# Side-chain choices for a minibinder against an archaeal cupin

How can a helical binder cover a surface where hydrophobic side chains lie among hydroxyls, charges and exposed backbone? Burying nonpolar groups is generally favorable, but a polar group stripped of water needs a new partner. That is the problem at this site on a cupin from a Euryarchaeota archaeon, which spans strands, loops and short stretches of helix.

Target sequence: MLGSKPVKIIGAVDDTLEKYARSVIESGVPLNSAESTQWFNRAVCTILHREWPFQTELCTFPPGVDIPVHRHPNVATVEYLVTGSLDLIIDERPTTSRVPIQLLDRLAFRINLAEPHSVEIGNEGASFLSIQEWHDDKDLDHIGHNWEGTTYSSDQAERLHARAE

Starting minibinder, 87 residues: MSLEEFLELLGIGSEEAEEIVKEAFKYIEEKDLDPEFSEILLRKLYSDLKEGEEDPEEALEDFKFYVDQIAEVSKKLAKVKEESEEQ

Folding the sequences together gives this model.
């Protein structure tokens, strides 16, 4: 919950996704700022913070509602699991940014522009923050509206397991 | 949104739907959610019941799942923020 300070993303002019993600987590996420909500079948994503080119969504997926392989040509993300568990399956193409990012109490996963990925939701469901940097100046909206179907470029797509305590 | 407003919008066409709504309000009252999230979840329940695409009991169970998830998220994020302020 946000304390007595307004949520302001310090260093927005420095423009790195990782710096934004740290600021979001350290400053707290103002749940009372739910600006827009989108349902995807039985899953829901709610925009909690928006300041171009940055956006943060809270996404909640029930068990059995997986995300098929897709990519986002114009959005890079850091995915921070809050509750539940999931597996992120991501393209094996070499990237130095694929190393998990330590954000305070847990690891988060970076997905770079246009990297194919899919998500398998654990048996208890999952709620995660999708912390986003947008590289297209179209109206900011839910990340699910801006995805493209695709296939993995490698038969060695990496599986990363996450479980929140 | 109040229980009475919800039932008025739904149009009291089904005793089963009315019981589902009453159970939903009892459940959410116990959770102390942010009012904006409460409204979001109640509107989804209304849509599910009105359109009739899902079994009313399944709609209620989905509603309860989301209520529990949002409540847990709120608690965990508040704990993370508290820890970062003490560093």
């Amino acid at each position: 919950m946000l304390g007595s300070k307004p949520v302001k993303i310090i260093g927005a002019v420095d423009d790195t996704l990782e710096k934004y993600a740290r600021s979001v987590i350290e400053s707290g996420v103002p749940l009372n700022s739910a600006e827009s909500t989108q349902w995807f079948n039985r899953a829901v994503c709610t925009i909690l913070h928006r300041e171009w080119p940055f956006q943060t969504e809270l996404c909640t997926f029930p068990p059995g509602v997986d995300i098929p392989v897709h990519r986002h040509p114009n959005v890079a993300t850091v995915e921070y699991l809050v509750t539940g568990s999931l597996d992120l399956i991501i393209d094996e193409r070499p990237t130095t940014s694929r190393v998990p990012i330590q954000l305070l109490d847990r690891l988060a996963f970076r997905i770079n522009l246009a990297e194919p990925h899919s998500v398998e939701i654990g048996n208890e469901g999952a709620s995660f923050l999708s912390i986003q940097e947008w590289h297209d100046d179209k109206d900011l909206d839910h990340i699910g509206h801006n995805w493209e179907g695709t296939t993995y470029s490698s038969d060695q797509a990496e599986r990363l397991h996450a479980r929140a305590e | 949104m109040s229980l009475e407003e919800f039932l008025e919008l739904l149009g009291i066409g089904s005793e089963e739907a009315e019981e589902i709504v009453k159970e939903a309000f009892k459940y959410i009252e116990e959770k102390d959610l942010d009012p904006e999230f409460s409204e979001i979840l109640l509107r989804k329940l209304y849509s599910d019941l009105k359109e009739g695409e899902e079994d009313p009991e399944e709609a209620l169970e989905d509603f309860k799942f989301y209520v529990d998830q949002i409540a847990e998220v709120s608690k965990k994020l508040a704990k993370v923020k508290e820890e970062s302020e003490e560093q």

Every structure and outcome here is predicted, and none rests on a binding measurement. Each mutant is compared with the parent sequence, meaning the best design so far. Residues belong to the binder unless identified as the target's.

## F to N at position 65

Q: What happens when a small amide replaces an aromatic ring on helix 4?

A: The modelled interface deteriorates sharply. F65 lies against target T60, F61, P62 and P63, whereas the mutant cannot be placed reliably on the target. Asparagine is probably too small and polar to cover this proline-rich patch.

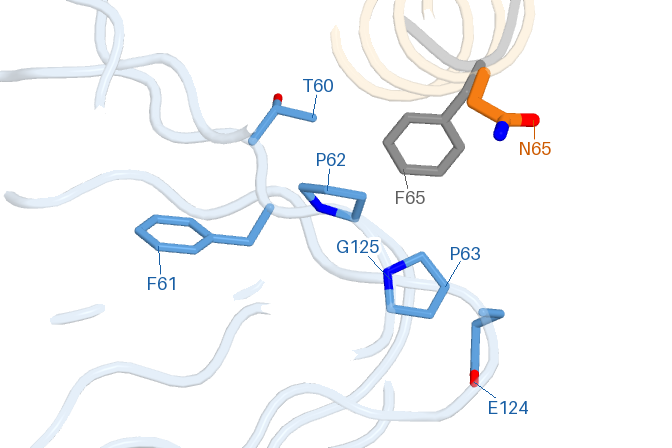
F to N at position 65, overlaid on the parent's pose, with the old side chain gray, the new one orange and target residues including T60, F61, P62 and P63 blue. Throughout, dashed lines are the polar contacts of just the one model drawn; the discussion ignores those that don't recur across predictions.

## K to L at position 44, Q to E at 69, K to E at 81

Q: How does the binder fare with two fewer lysines and an acid in place of an amide?

A: Its modelled interface deteriorates greatly, and no dependable binding arrangement emerges. In the parent sequence, K44 meets target W39, K81 meets target S27 and G28, and Q69 hydrogen-bonds to target T83 and S127. Burying a charge at position 69 could be costly, but the three effects cannot be separated.

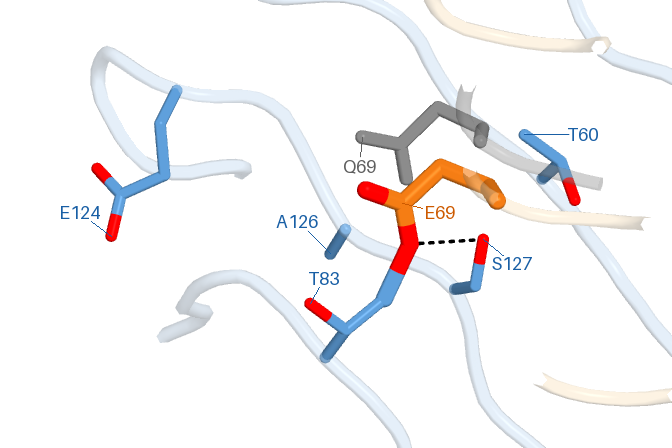
Q to E at position 69, with target T60, T83 and S127.

## K to E at position 76

Q: What does reversing this charge on helix 4 do?

A: The modelled interface probably deteriorates. E76 keeps the contact with target T83 and forms a salt bridge with target R106, but loses lysine's packing against target V82 and its hydrogen bond to the backbone of target E165. The new ion pair may not repay those losses.

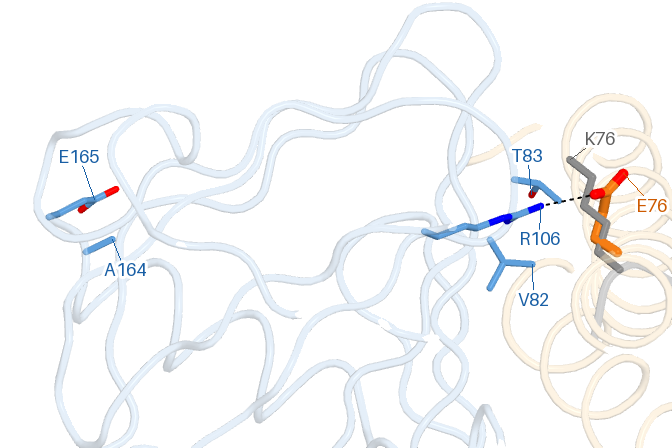
K to E at position 76, with target V82, T83, R106 and E165.

## F to M at position 65, V to L at 73, K to W at 81

Q: What comes of three different hydrophobic side chains along helix 4?

A: A large deterioration of the modelled interface follows, leaving the binder's placement uncertain. Methionine lacks the flat ring that covers target P62 and P63, leucine may crowd the spot where V73 meets target L58 and V82, and tryptophan adds bulk by target S27 and G28. Any of these could contribute.

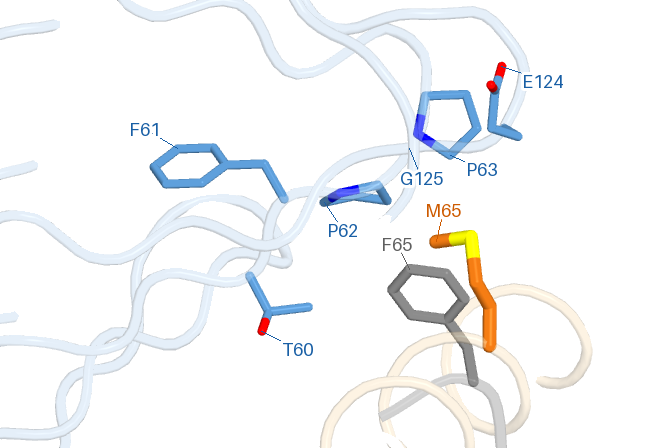
F to M at position 65, with target T60, F61, P62 and P63.

## F to D at position 37, F to Y at 65, V to S at 80

Q: How does the design respond when three nonpolar side chains give way to more polar ones?

A: The modelled interface deteriorates severely, with no credible docked structure. Aspartate removes the helix 3 ring that rests on target L31, A34, T46 and L48, a plausible cause. The hydroxyls added at position 65 and the lightly engaged position 80 cannot be judged on their own.

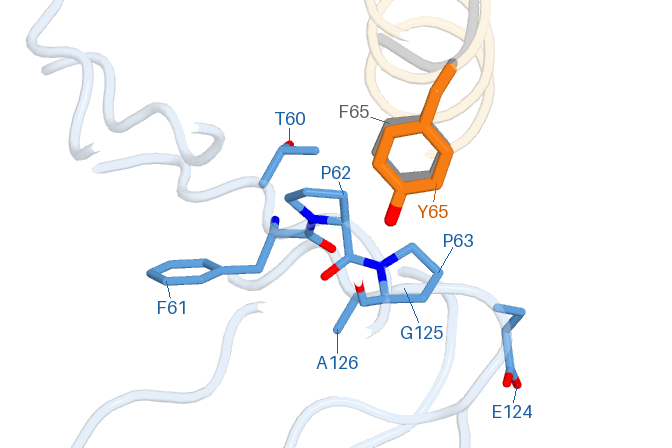
F to Y at position 65, overlaid on the parent's pose beside target T60, F61, P62 and P63.

## E to N at position 36

Q: What is the effect of a shorter, neutral side chain here on helix 3?

A: The modelled interface improves, and N36 joins the parent sequence. E36 only grazes target residues L31 to A34, while N36 hydrogen-bonds to the backbone of target N32. An amide can both donate and accept hydrogen bonds, and this one seems to have a suitable reach.

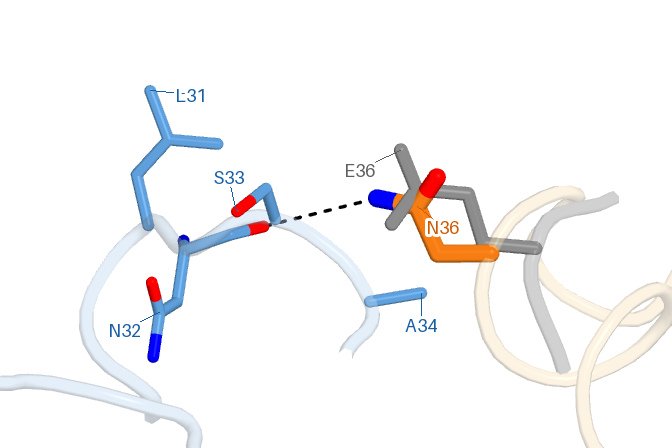
E to N at position 36, with target L31, N32, S33 and A34.

## F to V at position 65, E to D at 72, L to Y at 77

Q: What if two side chains on helix 4 shrink while another grows?

A: The modelled interface deteriorates steeply, and the binder finds no convincing orientation. Valine removes the ring at position 65, aspartate shortens the reach toward target T83, and tyrosine replaces a leucine nestled against target V29, V82 and L129. Valine and aspartate also tend to destabilize helices, so several explanations remain open.

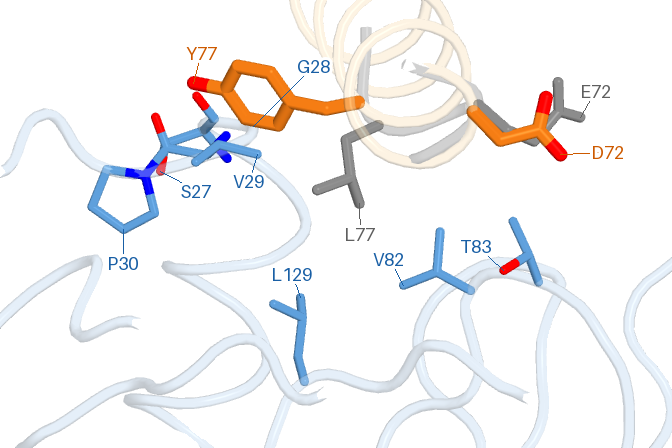
L to Y at position 77 and E to D at 72, overlaid on the parent's pose near target V29, V82, T83 and L129.

## K to Y at position 76

Q: How does an aromatic side chain compare with this lysine?

A: The modelled interface holds about level, so K76 stays. Y76 hydrogen-bonds to target Y80 and D105 and lies against target V82 and R106, while V80 gains contact with target E26. However, L77 loses its packing with target V29 and V82, which may cancel the gains.

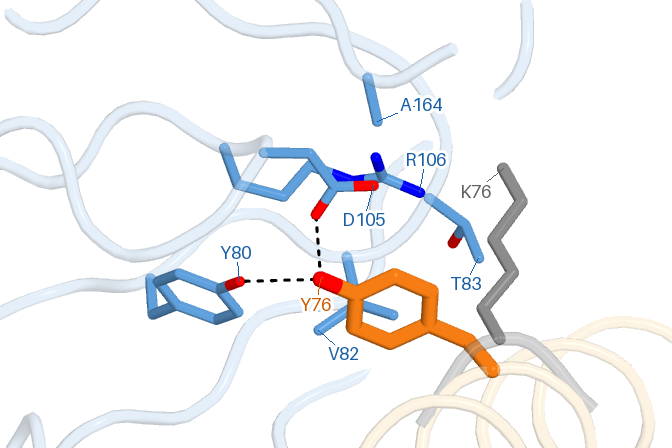
K to Y at position 76, with target Y80, V82, D105 and R106.

## S to K at position 74

Q: What follows when a small serine on helix 4 becomes long and charged?

A: The modelled interface deteriorates drastically. S74 has no consistent target partner in the parent sequence, and the mutant has no trustworthy bound structure, so contacts do not explain the result. Lysine may simply lack room.

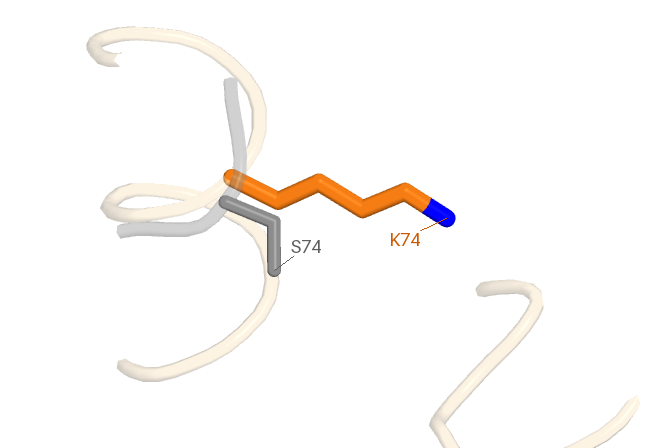
S to K at position 74, overlaid on the parent's pose, with no target residue near enough to draw.

## E to S at position 30, E to I at 58, A to I at 71

Q: What results from removing two acids and adding two isoleucines?

A: This mutant improves the modelled interface, and all three substitutions are carried forward. S30 on helix 2 and I71 on helix 4 make no lasting target contact, and I58 merely brushes target R42. Elsewhere, S47, E54 and D62 gain packing with target W39, R42 and P62, respectively, while F37 loses contact with target L58. The benefit may come from a shift in how the binder sits, and no single substitution can be credited.

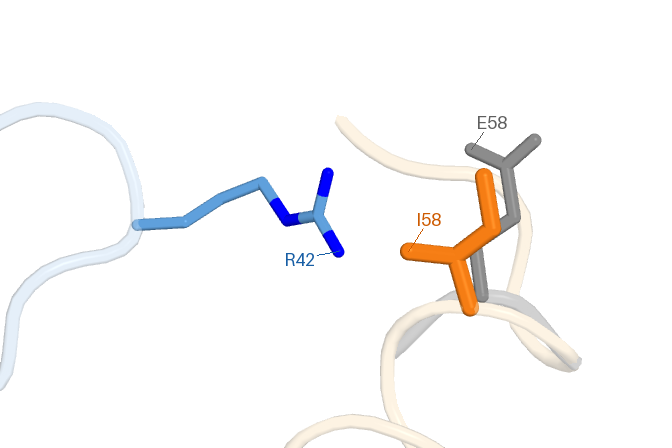
E to I at position 58 beside target R42, with the earlier binder overlaid on the new pose.

## Q to N at position 69

Q: Does shortening this amide by one carbon matter?

A: The modelled interface is essentially unchanged, and Q69 is retained. N69 keeps the packing against target T60 and the hydrogen bonds to target T83 and S127, suggesting that the amide matters more than its exact reach.

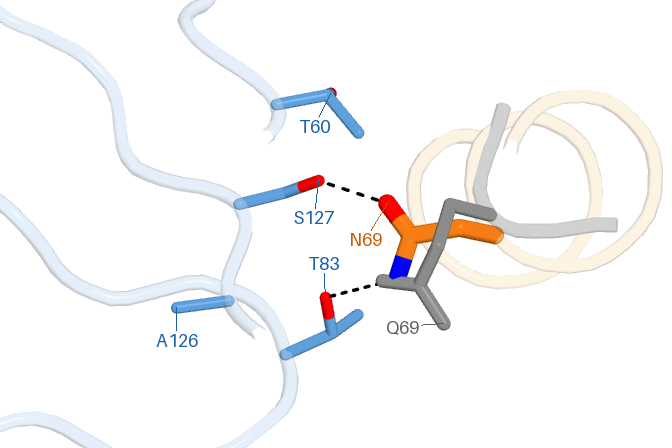
Q to N at position 69, with target T60, T83, A126 and S127.

## D to G at position 34, E to M at 54, I to T at 58

Q: What happens when two loop acids are replaced and position 58 turns polar?

A: The modelled interface neither improves nor deteriorates appreciably, and the parent sequence stands. The contacts of D34 with target N32 and of E54 and I58 with target R42 disappear, while S84 gains packing with target L104. The lost contacts appear dispensable, at least in this combination.

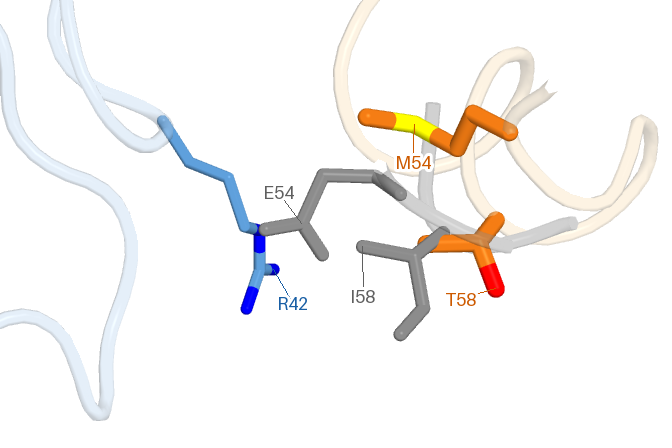
E to M at position 54 and I to T at 58, with target R42.

## I to D at position 40

Q: How does an acid fare in place of this isoleucine on helix 3?

A: It makes the modelled interface deteriorate. Like I40, D40 touches target T37, and it adds a hydrogen bond there. L41 and Y66 gain contact with target W39, but N36 loses its bond to target N32, K44 leaves target V44, and S47 leaves target W39. A polar group here seems to shift helix 3 at a net cost.

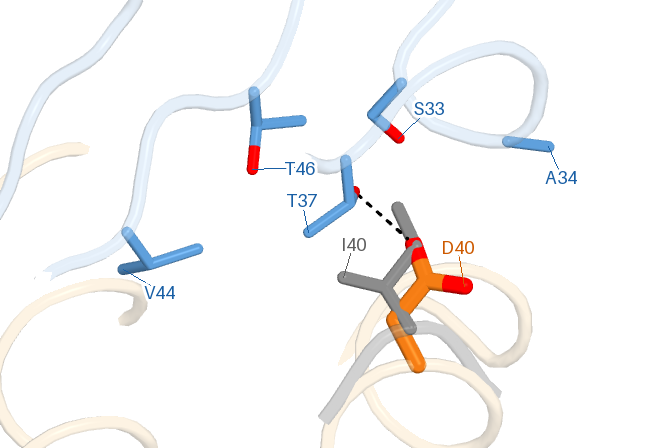
I to D at position 40, with target A34, T37, V44 and T46.

## K to E at position 26, E to I at 54, Q to N at 69

Q: What does the shorter amide do alongside a charge reversal on helix 2 and a hydrophobic loop residue?

A: Little changes in the modelled interface, and none of the three is kept. Position 26 has no steady target contact before or after, I54 only skims target N41 and R42, and N69 preserves glutamine's contacts. D34 gains a hydrogen bond to the backbone of target N32, without evident net benefit.

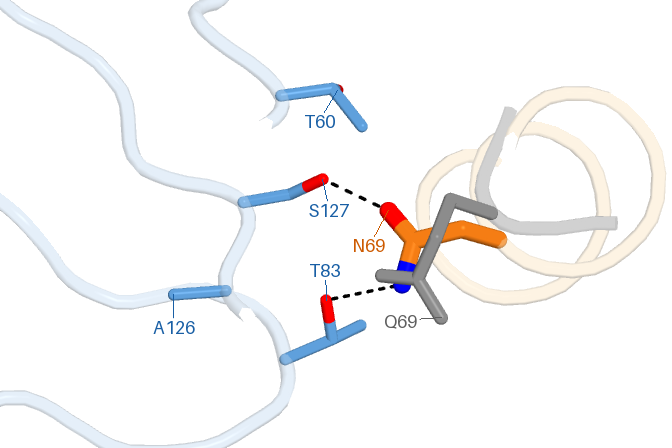
Q to N at position 69 in this mutant, beside target T60, T83 and S127.

## I to Q at position 40, E to A at 54, V to I at 80

Q: What comes of combining a neutral amide, a trimmed loop residue and a larger branched side chain?

A: Together they cause the modelled interface to deteriorate. Q40 trades packing against target T37 for a hydrogen bond, A54 loses target R42, and I80 reaches target Y80 as well as L104. L41 and Y66 again gain target W39, while K44, S47 and D62 lose target V44, W39 and P62, respectively. The resemblance to the D40 mutant points to polarity at position 40, though it is not isolated here.

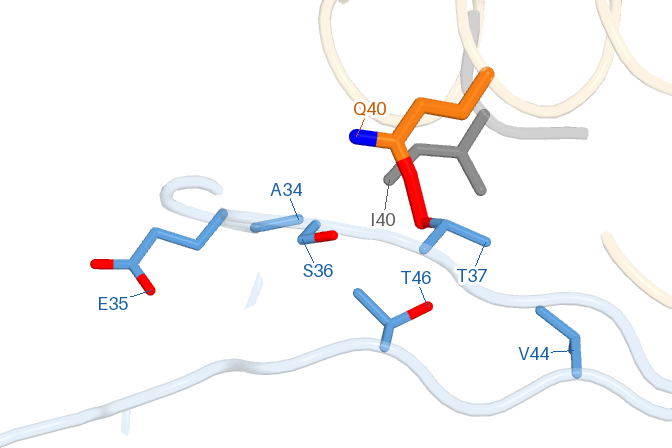
I to Q at position 40, with target A34, T37, V44 and T46.

## S to M at position 47

Q: What does a longer, nonpolar side chain do at this spot on helix 3?

A: The modelled interface stays much the same, and S47 remains. Both residues rest against target W39, so methionine's extra length apparently adds little.

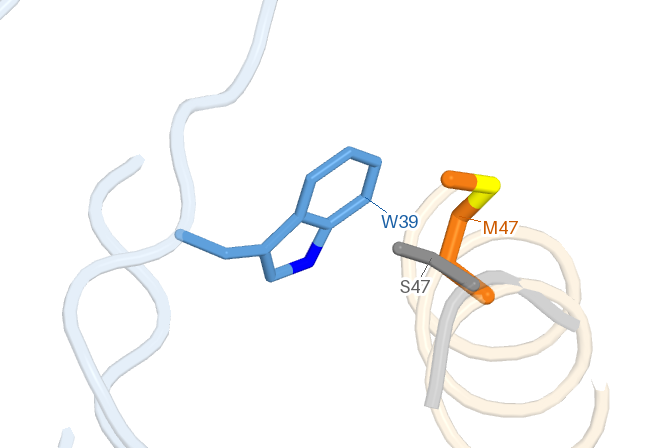
S to M at position 47, with target W39.

## Q to F at position 69

Q: How does an aromatic ring compare with this amide?

A: The modelled interface deteriorates heavily, and no reliable complex is predicted. Phenylalanine cannot make glutamine's hydrogen bonds to target T83 and S127. It probably crowds these polar residues while leaving them without a partner.

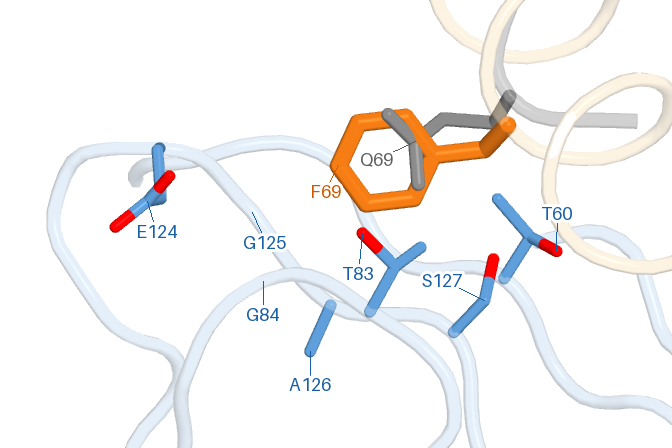
Q to F at position 69, with target T60, T83 and S127.

## The resulting design

The best design combines E to N at position 36, E to S at position 30, E to I at position 58 and A to I at position 71. Its modelled interface is greatly improved over the start and is predicted with confidence.

Final sequence: MSLEEFLELLGIGSEEAEEIVKEAFKYIESKDLDPNFSEILLRKLYSDLKEGEEDPEIALEDFKFYVDQIIEVSKKLAKVKEESEEQ

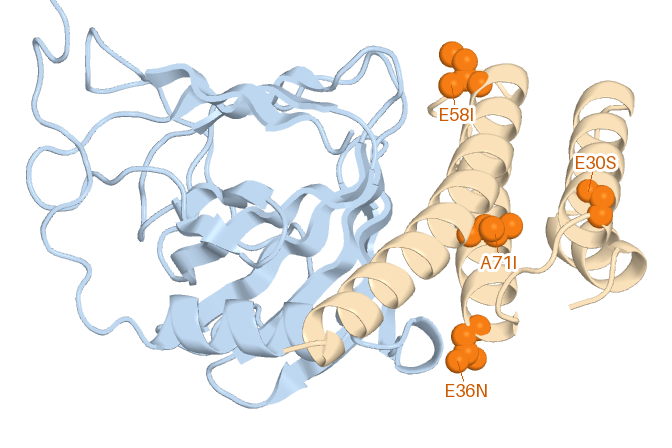
The whole final complex, with the target pale blue, the binder pale orange and side chains that differ from the start as orange spheres.

## What this target wants from a binder

The predictions favor a largely nonpolar face on helices 3 and 4, with amides at specific polar spots. On helix 4, they favor F65 over target T60 to P63. Every mutant lacking that residue fares far worse, although only asparagine is tested alone. At position 69 they favor Q or N, either of which hydrogen-bonds to target T83 and S127.

On helix 3, the models prefer N36 for the backbone of target N32 and nonpolar I40 against target T37. F37 covers target L31, A34 and T46, while V73 and L77 on helix 4 cover target L58, V82 and L129. These three are changed only in combinations, so their individual weight is uncertain. D62 and Y66 engage target R42 through a salt bridge and a backbone hydrogen bond, but neither is varied.

Positions 34, 47, 54 and 58 look more tolerant, and position 76 accepts K or Y, though probably not E. The predictions argue against lysine at position 74, phenylalanine at 69, a small polar residue at 65 and polar replacements at 40. On this surface, a new hydrogen bond or salt bridge is not expected to help if existing packing is given up to make it.